# Fitting a nanobody to NosL

The starting design is a 117-residue nanobody modelled against NosL, a nitrous oxide reductase accessory protein from Pseudomonadota. All structures and effects described here come from a structural model, so they are plausible predictions that no experiment has checked.

Target sequence: MPQRRRFIGLSVLGSVAVFAGLGLRSPGDSVAVAGTDSELPSDVCLVAPTFSYDPASGLPMRAAREVPPGARCPVCGMFPARQRRWAAQVIFDNGDVQYLDSPLSLFLYLQRVPRYTAGQSAARILASYVTDLDTGAWTPAGQAWYVHGSGQMGPMRSGNLPAFATLDQARAFAAQEGGEWLTATRLRQGLPASLQRLAPHAH

Starting nanobody: QLQLVESGGGLVQAGGSMRLSCAASGFTDIKIMGWHRQAPGKQRELVAKISKKFTFYDDSVKGRFTISRDNTKNTVYLQMNSLKVEDTAVYYCAALLTEVYFEFDYWGQGTQVTVSS

Predicted complex (target, then binder):
């Protein structure tokens, strides 16, 4: 068993975890759940537009882009620029980009692309990137290595999936912070149940 | 054994046409197929991809190349017209079993296309 080292950043993601927990299971519902979740408002995704490709940027359309300060994650409503080492992005074949606050939000987004980004589908994705947690570099999401079950706190509290450009980085991280490494292919087939339960009910 | 086998490559004069084929065997349900190319000294780059509803073309080939797919034969085609010397490369067929495009999971061995001036 890799030795765990807990990093307690309680204030960073408390609001997101609290929102997800409160939205999914009200403490006041001590009886059999009546199924009123369909009435809960889901207004966060209305404020997370895509950004257009800028041909004057000097970047190829498929290249990773800087995160605009005002960009919002359509999954959780957070600002990816505020925790850049966790940010992700999805570039579509028309050049539009959707930013996400974390690898967890990326994989939740990929399950329901049309629900988060109207007029788009997963089949129209041109490129996807996550941030290498150690270096801050954009890394193709399909080639990155992810750690599940570590003590690392990030934008999505205990549900975070720190990403690394190499397997050696993911192994070293898991040895120090706990957890197991996973591939993008494995995560694309379905999230571990504990992570899936963190999905916002609104989408 | 899952296999992708390209055919149809070879030598062609600039301005000419060529059709590449890629037969997929052993696959049960391919969601996305595509063509990449790698010119000498360059990185492999996406040329075109096709799903049930959508096609994509790189700007360098748009209007000249056409991707199509015969699902009954599990075969993807690349019709290349108005060929330029810059189109000289090894062309690779690729396949993906999910609709979520990150990277293609399966690759052929490639076929050489050489466009002479």
């Amino acid at each position: 068993m890799p030795q765990r080292r807990r990093f307690i950043g309680l204030s960073v993601l408390g609001s997101v975890a609290v929102f997800a927990g409160l939205g999914l299971r009200s403490p006041g519902d001590s009886v059999a759940v009546a199924g009123t979740d369909s009435e809960l408002p889901s207004d966060v995704c209305l404020v997370a537009p895509t950004f257009s490709y800028d041909p004057a940027s000097g970047l190829p359309m498929r290249a990773a882009r800087e995160v605009p300060p005002g960009a919002r994650c359509p999954v959780c409503g957070m600002f990816p620029a505020r925790q850049r080492r966790w940010a992700a992005q999805v570039i579509f074949d028309n050049g539009d980009v959707q930013y996400l606050d974390s690898p967890l939000s990326l994989f939740l987004y990929l399950q329901r692309v049309p629900r988060y980004t109207a007029g788009q589908s997963a089949a129209r994705i041109l490129a996807s990137y996550v941030t290498d947690l150690d270096t801050g570099a954009w890394t193709p999401a399909g080639q990155a290595w992810y750690v599940h079950g570590s003590g690392q706190m990030g934008p999505m509290r205990s549900g975070n999936l720190p990403a690394f450009a190499t397997l050696d980085q993911a192994r070293a991280f898991a040895a120090q912070e706990g957890g197991e490494w996973l591939t993008a292919t494995r995560l694309r087939q379905g999230l571990p149940a504990s992570l899936q339960r963190l999905a916002p009910h609104a989408h | 054994q899952l296999q992708l086998v390209e055919s149809g490559g070879g030598l062609v004069q600039a301005g000419g046409s060529m059709r590449l084929s890629c037969a997929a065997s052993g696959f049960t349900d391919i969601k996305i197929m595509g063509w990449h190319r790698q010119a000498p000294g360059k990185q492999r780059e996406l040329v075109a991809k096709i799903s049930k509803k959508f096609t994509f073309y790189d700007d360098s080939v748009k209007g000249r190349f056409t991707i199509s797919r015969d699902n009954t034969k599990n075969t993807v085609y690349l019709q290349m017209n108005s060929l330029k010397v810059e189109d000289t490369a090894v062309y690779y067929c690729a396949a993906l079993l999910t609709e979520v495009y990150f990277e293609f999971d399966y690759w052929g061995q490639g076929t050489q296309v050489t466009v002479s001036s």

Residues are numbered sequentially along each chain, without an antibody numbering scheme. All three of the nanobody's binding loops, or CDRs, reach the target. In CDR1, Ile32 rests on NosL's Ala123. In CDR2, Lys49 hydrogen-bonds to the target backbone at Ala123 and Ile125, Phe54 lies against the target's Arg124, Phe56 meets its Asp93 and Leu126, and Asp58 forms a salt bridge with its Arg62.

In CDR3, Phe102 covers a largely hydrophobic patch that includes NosL's Phe107, Leu110, Gly142 and Ala184, while Asp105 pairs with NosL's Arg188. Each mutant is built from, and compared with, the best design so far, called the template.

## CDR3 and the target's helices

The nanobody's Tyr101 lies against NosL's Ile125 and Leu126. What happens when Y101W enlarges its aromatic ring?

Result: The substitution is predicted to stabilize the complex greatly, and this mutant becomes the template. The pose shifts, placing Trp101 against the target's Phe107, Leu110, Gly142, Ala184 and Arg188, much of the surface that the nanobody's Phe102 had covered. Phe102 now meets NosL's Ile125 and Ala127, and neighbouring Val100 trades the target's Ala122 for Gln111.

The nanobody also loses the salt bridge from Asp58 and a backbone hydrogen bond from Glu99 to NosL's Ala123. The broad indole probably fills the hydrophobic patch well enough to outweigh those losses.

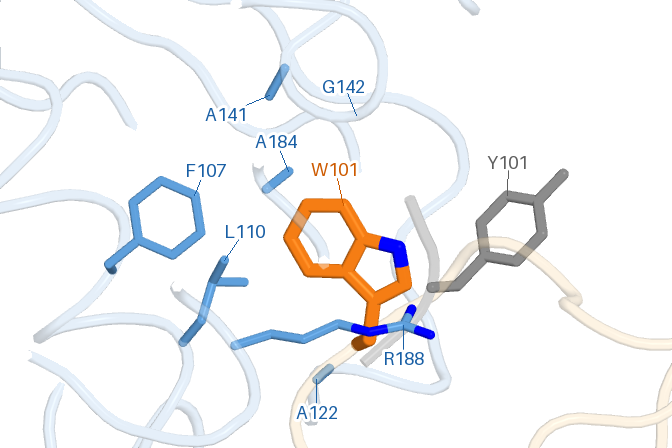
Y101W, with the old side chain in gray, the new one in orange and target residues, including Phe107, Leu110 and Arg188, in blue. In every panel, a dashed line is a polar contact in that particular model; the description keeps to bonds found in a majority of the models.

In this template, the nanobody's Glu103 only grazes NosL's Gly142 and Arg188. How does a small, neutral serine fare in E103S?

Result: The predicted effect is strongly negative, and the model cannot place the nanobody reliably. Such light contact does not explain this, though the acid may be attracted to the target's Arg188 from a distance.

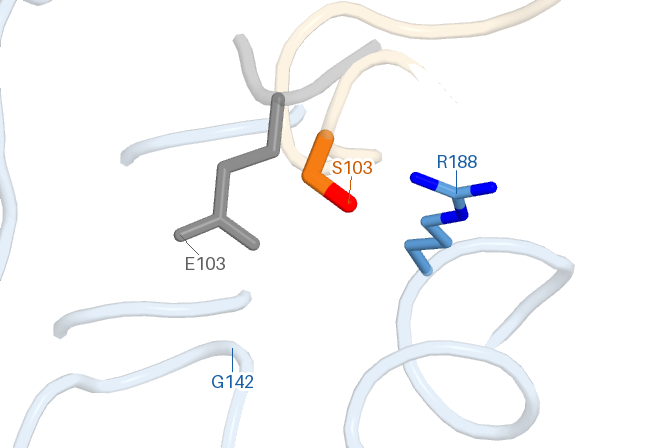
E103S overlaid on the template's pose, beside target residues Gly142 and Arg188.

## Around the target's Asp93 and Arg188

Phe56 in CDR2 rests against NosL's acidic Asp93. What does F56R do by putting a positive charge there?

Result: This mutant underperforms badly in silico and has no dependable pose. A nearby opposite charge does not guarantee a salt bridge, and arginine may lack the nonpolar surface this position needs.

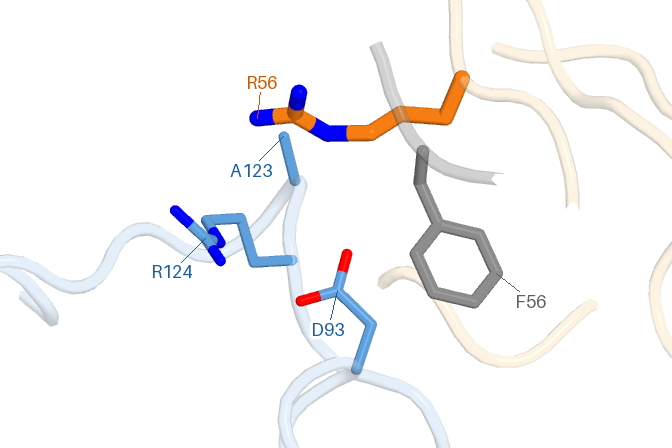
F56R with target residues Asp93, Ala123 and Arg124.

The nanobody's Asp105 forms a salt bridge with NosL's Arg188. What if D105Q replaces the acid with a longer, neutral amide?

Result: D105Q is predicted to destabilize the complex severely, leaving its arrangement uncertain. Glutamine can form hydrogen bonds, but these probably cannot replace the charge pairing.

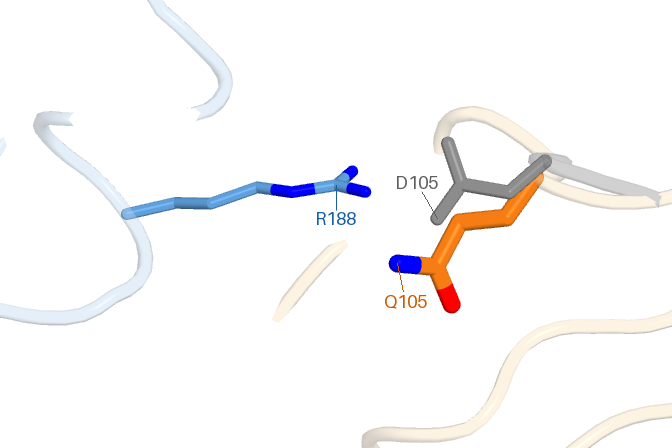
D105Q overlaid on the template's pose, with target residue Arg188.

How about D105A, which trims the same partner of NosL's Arg188 to a methyl group?

Result: The predicted effect is large and negative, with no convincing pose. Alanine is unlikely to clash, which points to the missing carboxylate as the cause.

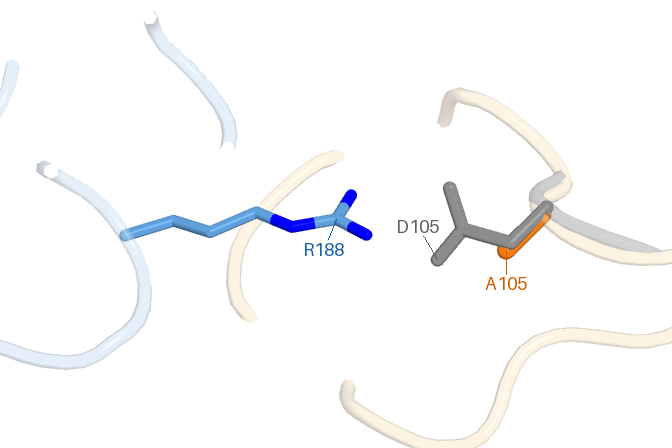
D105A and target residue Arg188, drawn in the template's pose.

The nanobody's Glu103 sits at the fringe of NosL's Gly142 and Arg188. What comes of making it small and nonpolar with E103A?

Result: The mutant underperforms by a wide margin in silico, and its placement is unclear. Like serine, alanine removes both reach and charge, and either could matter.

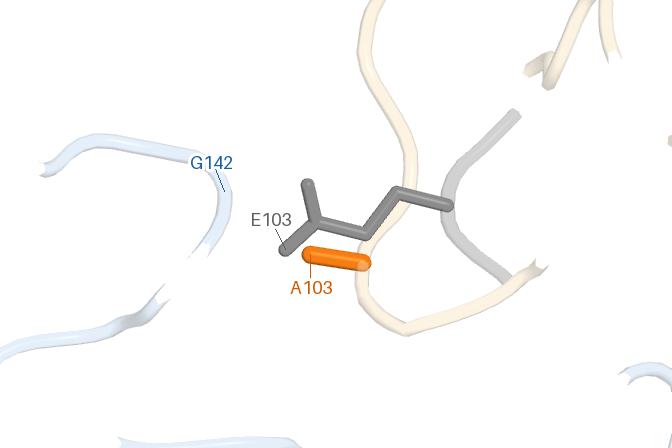
E103A beside target residue Gly142.

## The hydrophobic patch

The nanobody's Trp101 covers the patch around NosL's Phe107, Leu110 and Ala184. How does the compact ring of proline compare in W101P?

Result: Proline is predicted to destabilize the complex sharply, and no trustworthy pose emerges. It probably leaves much of the patch uncovered, and its constrained backbone may also reshape CDR3.

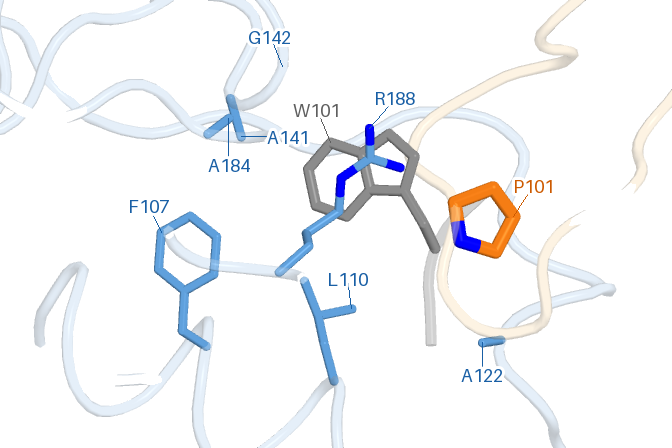
W101P among target residues including Phe107, Leu110, Gly142 and Ala184.

## CDR1 and CDR2 beside the target's Asp93 and Ala123

The nanobody's Phe56 presents a flat ring to NosL's Asp93. What changes when F56M swaps it for a flexible, still nonpolar chain?

Result: The predicted effect is negative, though less so than with arginine. Met56 still touches the target's Asp93 and adds its Leu126, but over in CDR3, Val100 loses contact with NosL's Gln111. A rigid ring may seat the whole nanobody better.

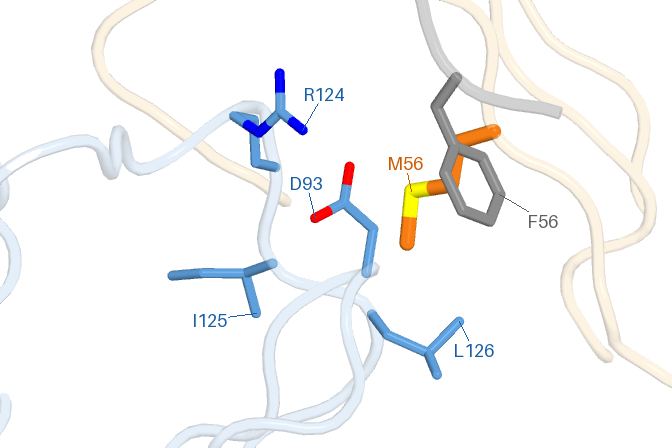
F56M with target residues Asp93, Arg124, Ile125 and Leu126.

Nearby, the nanobody's Phe54 leans on NosL's Ala123 and Arg124. What does adding a hydroxyl through F54Y do?

Result: This mutant outperforms the template in silico and replaces it, so Y101W/F54Y is carried forward. Tyr54 keeps the ring's contacts and gains a hydrogen bond to the target's Asp93. The likely benefit is a polar interaction added at no cost in packing.

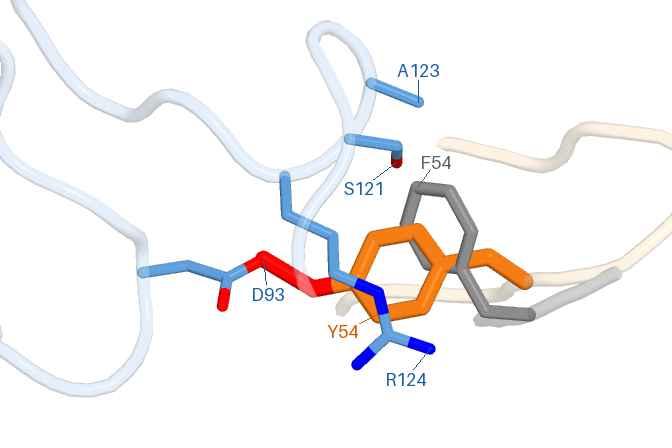
F54Y with target residues Asp93, Ser121, Ala123 and Arg124.

Ile32 in CDR1 sits against NosL's Ala123. How does an aromatic side chain do here, in I32Y?

Result: I32Y is predicted to destabilize the complex greatly, and the model settles on no clear pose. Tyrosine may be too bulky for a position so close to the target's helix.

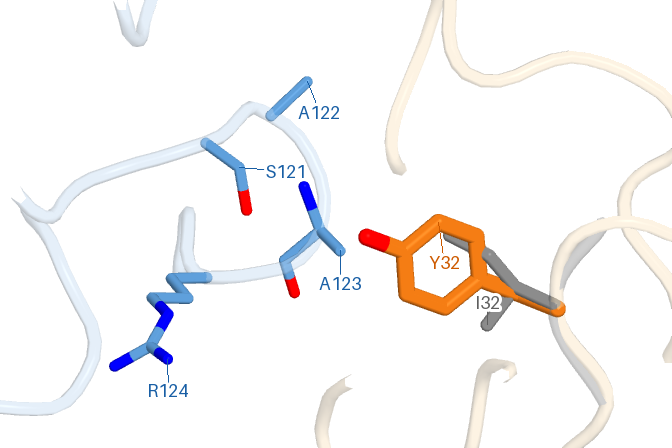
I32Y overlaid on the template's pose, near target residues Ser121 to Arg124.

The nanobody's Ser51 just brushes the same target residue, Ala123. What follows when S51R makes it long and positively charged?

Result: In silico, the mutant falls far short of the template and cannot be placed with confidence. Crowding is one possible reason, and repulsion from NosL's Arg124 is another.

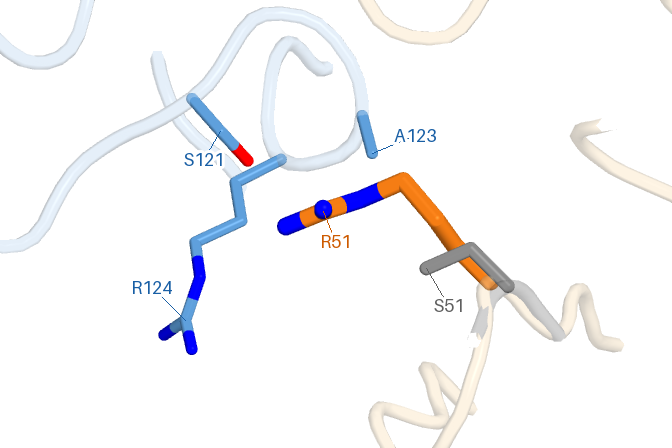
S51R drawn in the template's pose, with target residues Ser121, Ala123 and Arg124.

## Polar side chains of CDR3 and CDR2

The nanobody's Asp105 still pairs with NosL's Arg188. What if D105S offers that arginine a hydroxyl instead?

Result: The predicted effect is strongly negative, with no reliable pose. Glutamine, alanine and serine differ in size and polarity but all lack charge, suggesting that the salt bridge is what counts.

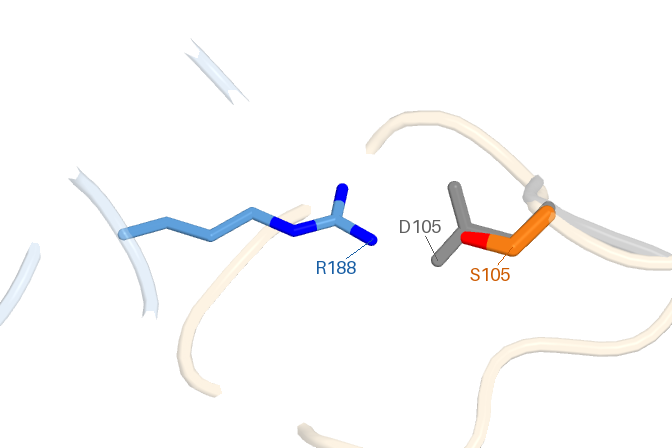
D105S overlaid on the template's pose, beside target residue Arg188.

E103Q keeps the shape of the nanobody's Glu103, which lightly touches NosL's Gly142 and Arg188, but neutralizes it. How does the complex respond?

Result: Even this conservative substitution is predicted to destabilize it severely, and the pose becomes uncertain. Since length is preserved, charge looks like the important property.

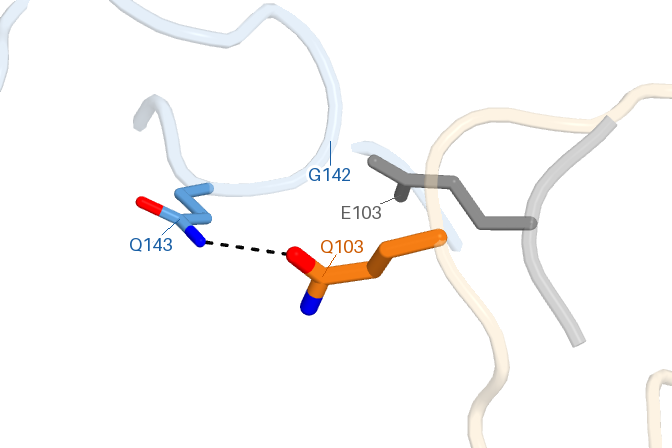
E103Q with target residues Gly142 and Gln143.

Another CDR3 acid, Glu99, makes only glancing contact with NosL's Ala122. What is the effect of a branched, nonpolar residue in E99V?

Result: The mutant underperforms heavily in silico, without a well-defined pose. The contacts offer little explanation, though a change in loop shape or charge could be responsible.

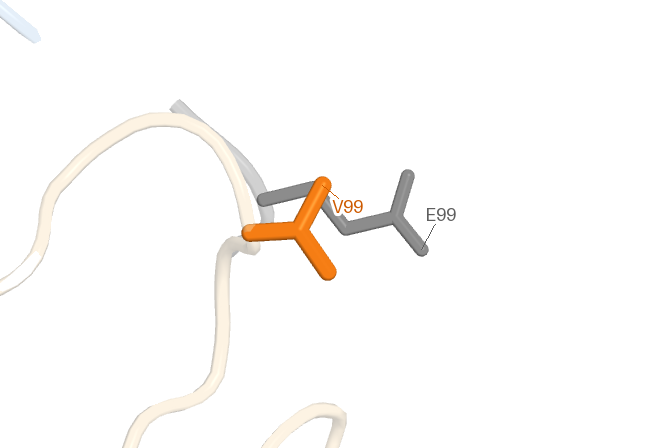
E99V overlaid on the template's pose, with no target residue close enough to draw.

The nanobody's Tyr54 hydrogen-bonds to NosL's Asp93 and lies against its Ala123 and Arg124. How does an aliphatic side chain compare in Y54L?

Result: Leucine has a large negative predicted effect, and the model finds no convincing placement. Phenylalanine held a pose without the hydrogen bond, so the loss of the flat ring probably matters too.

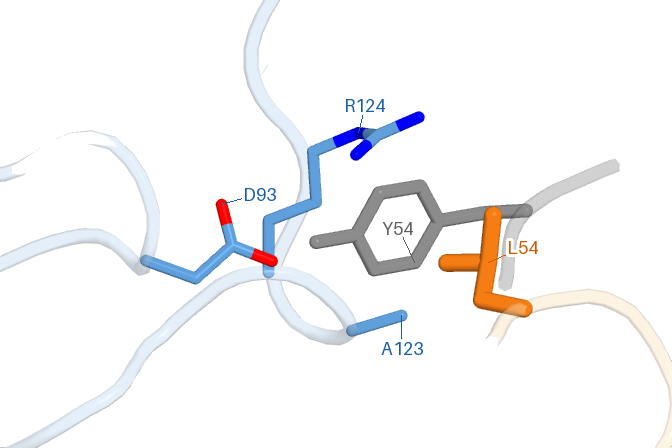
Y54L with target residues Asp93, Ala123 and Arg124.

What if E103Y puts a large aromatic ring where the nanobody's Glu103 skims NosL's Gly142 and Arg188?

Result: E103Y is predicted to destabilize the complex greatly, again with no dependable pose. Small, similar-sized and large neutral replacements all fare poorly, which fits a need for negative charge, although no salt bridge is seen here.

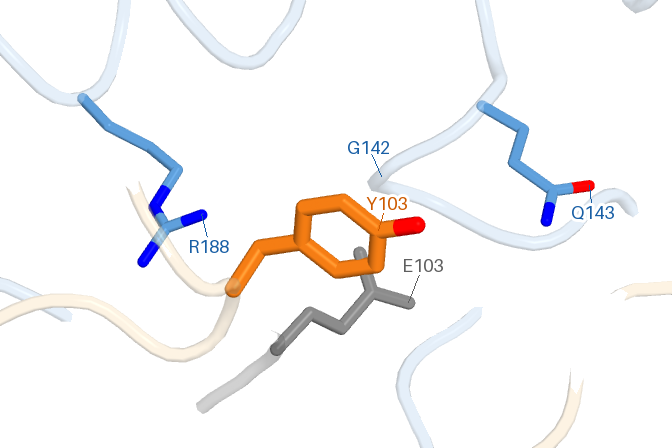
E103Y with target residues Gly142, Gln143 and Arg188.

## The whole interface

The best design overall is Y101W/F54Y. It far outperforms the starting nanobody in silico, and its interface is predicted with confidence.

Final nanobody: QLQLVESGGGLVQAGGSMRLSCAASGFTDIKIMGWHRQAPGKQRELVAKISKKYTFYDDSVKGRFTISRDNTKNTVYLQMNSLKVEDTAVYYCAALLTEVWFEFDYWGQGTQVTVSS

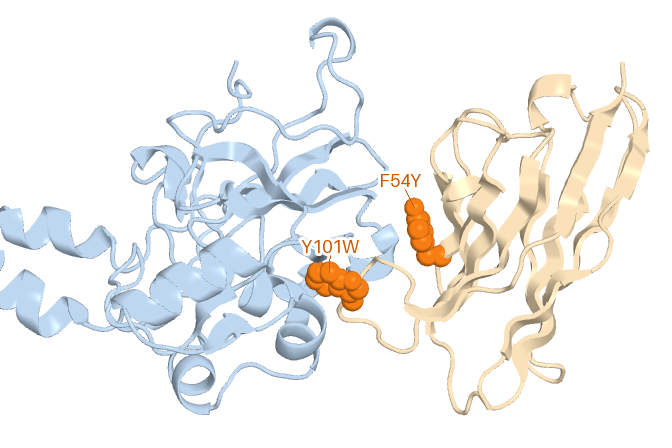
The final complex, with NosL in pale blue, the nanobody in pale orange and its Tyr54 and Trp101 side chains as orange spheres.

Against NosL, the predictions favor aromatic side chains at two sites. In CDR3, a broad tryptophan at position 101 covers the target's hydrophobic patch around Phe107 and Leu110, while the nanobody's Phe102 lies against NosL's Ile125, Ala127 and Ser128. In CDR2, tyrosine at 54 combines ring packing with a hydrogen bond to the target's Asp93, and phenylalanine suits position 56 better than methionine or arginine. The nanobody's Lys49 retains its hydrogen bonds to the target backbone, though no mutant tests their importance.

The predictions also favor an acidic CDR3, with Asp105 paired to NosL's Arg188 and with Glu99 and Glu103 kept despite their slight contacts. They argue against neutralizing those acids, removing the aromatic rings at nanobody positions 54, 56 and 101, or placing bulkier residues at positions 32 and 51, where isoleucine and serine face the target's Ala123.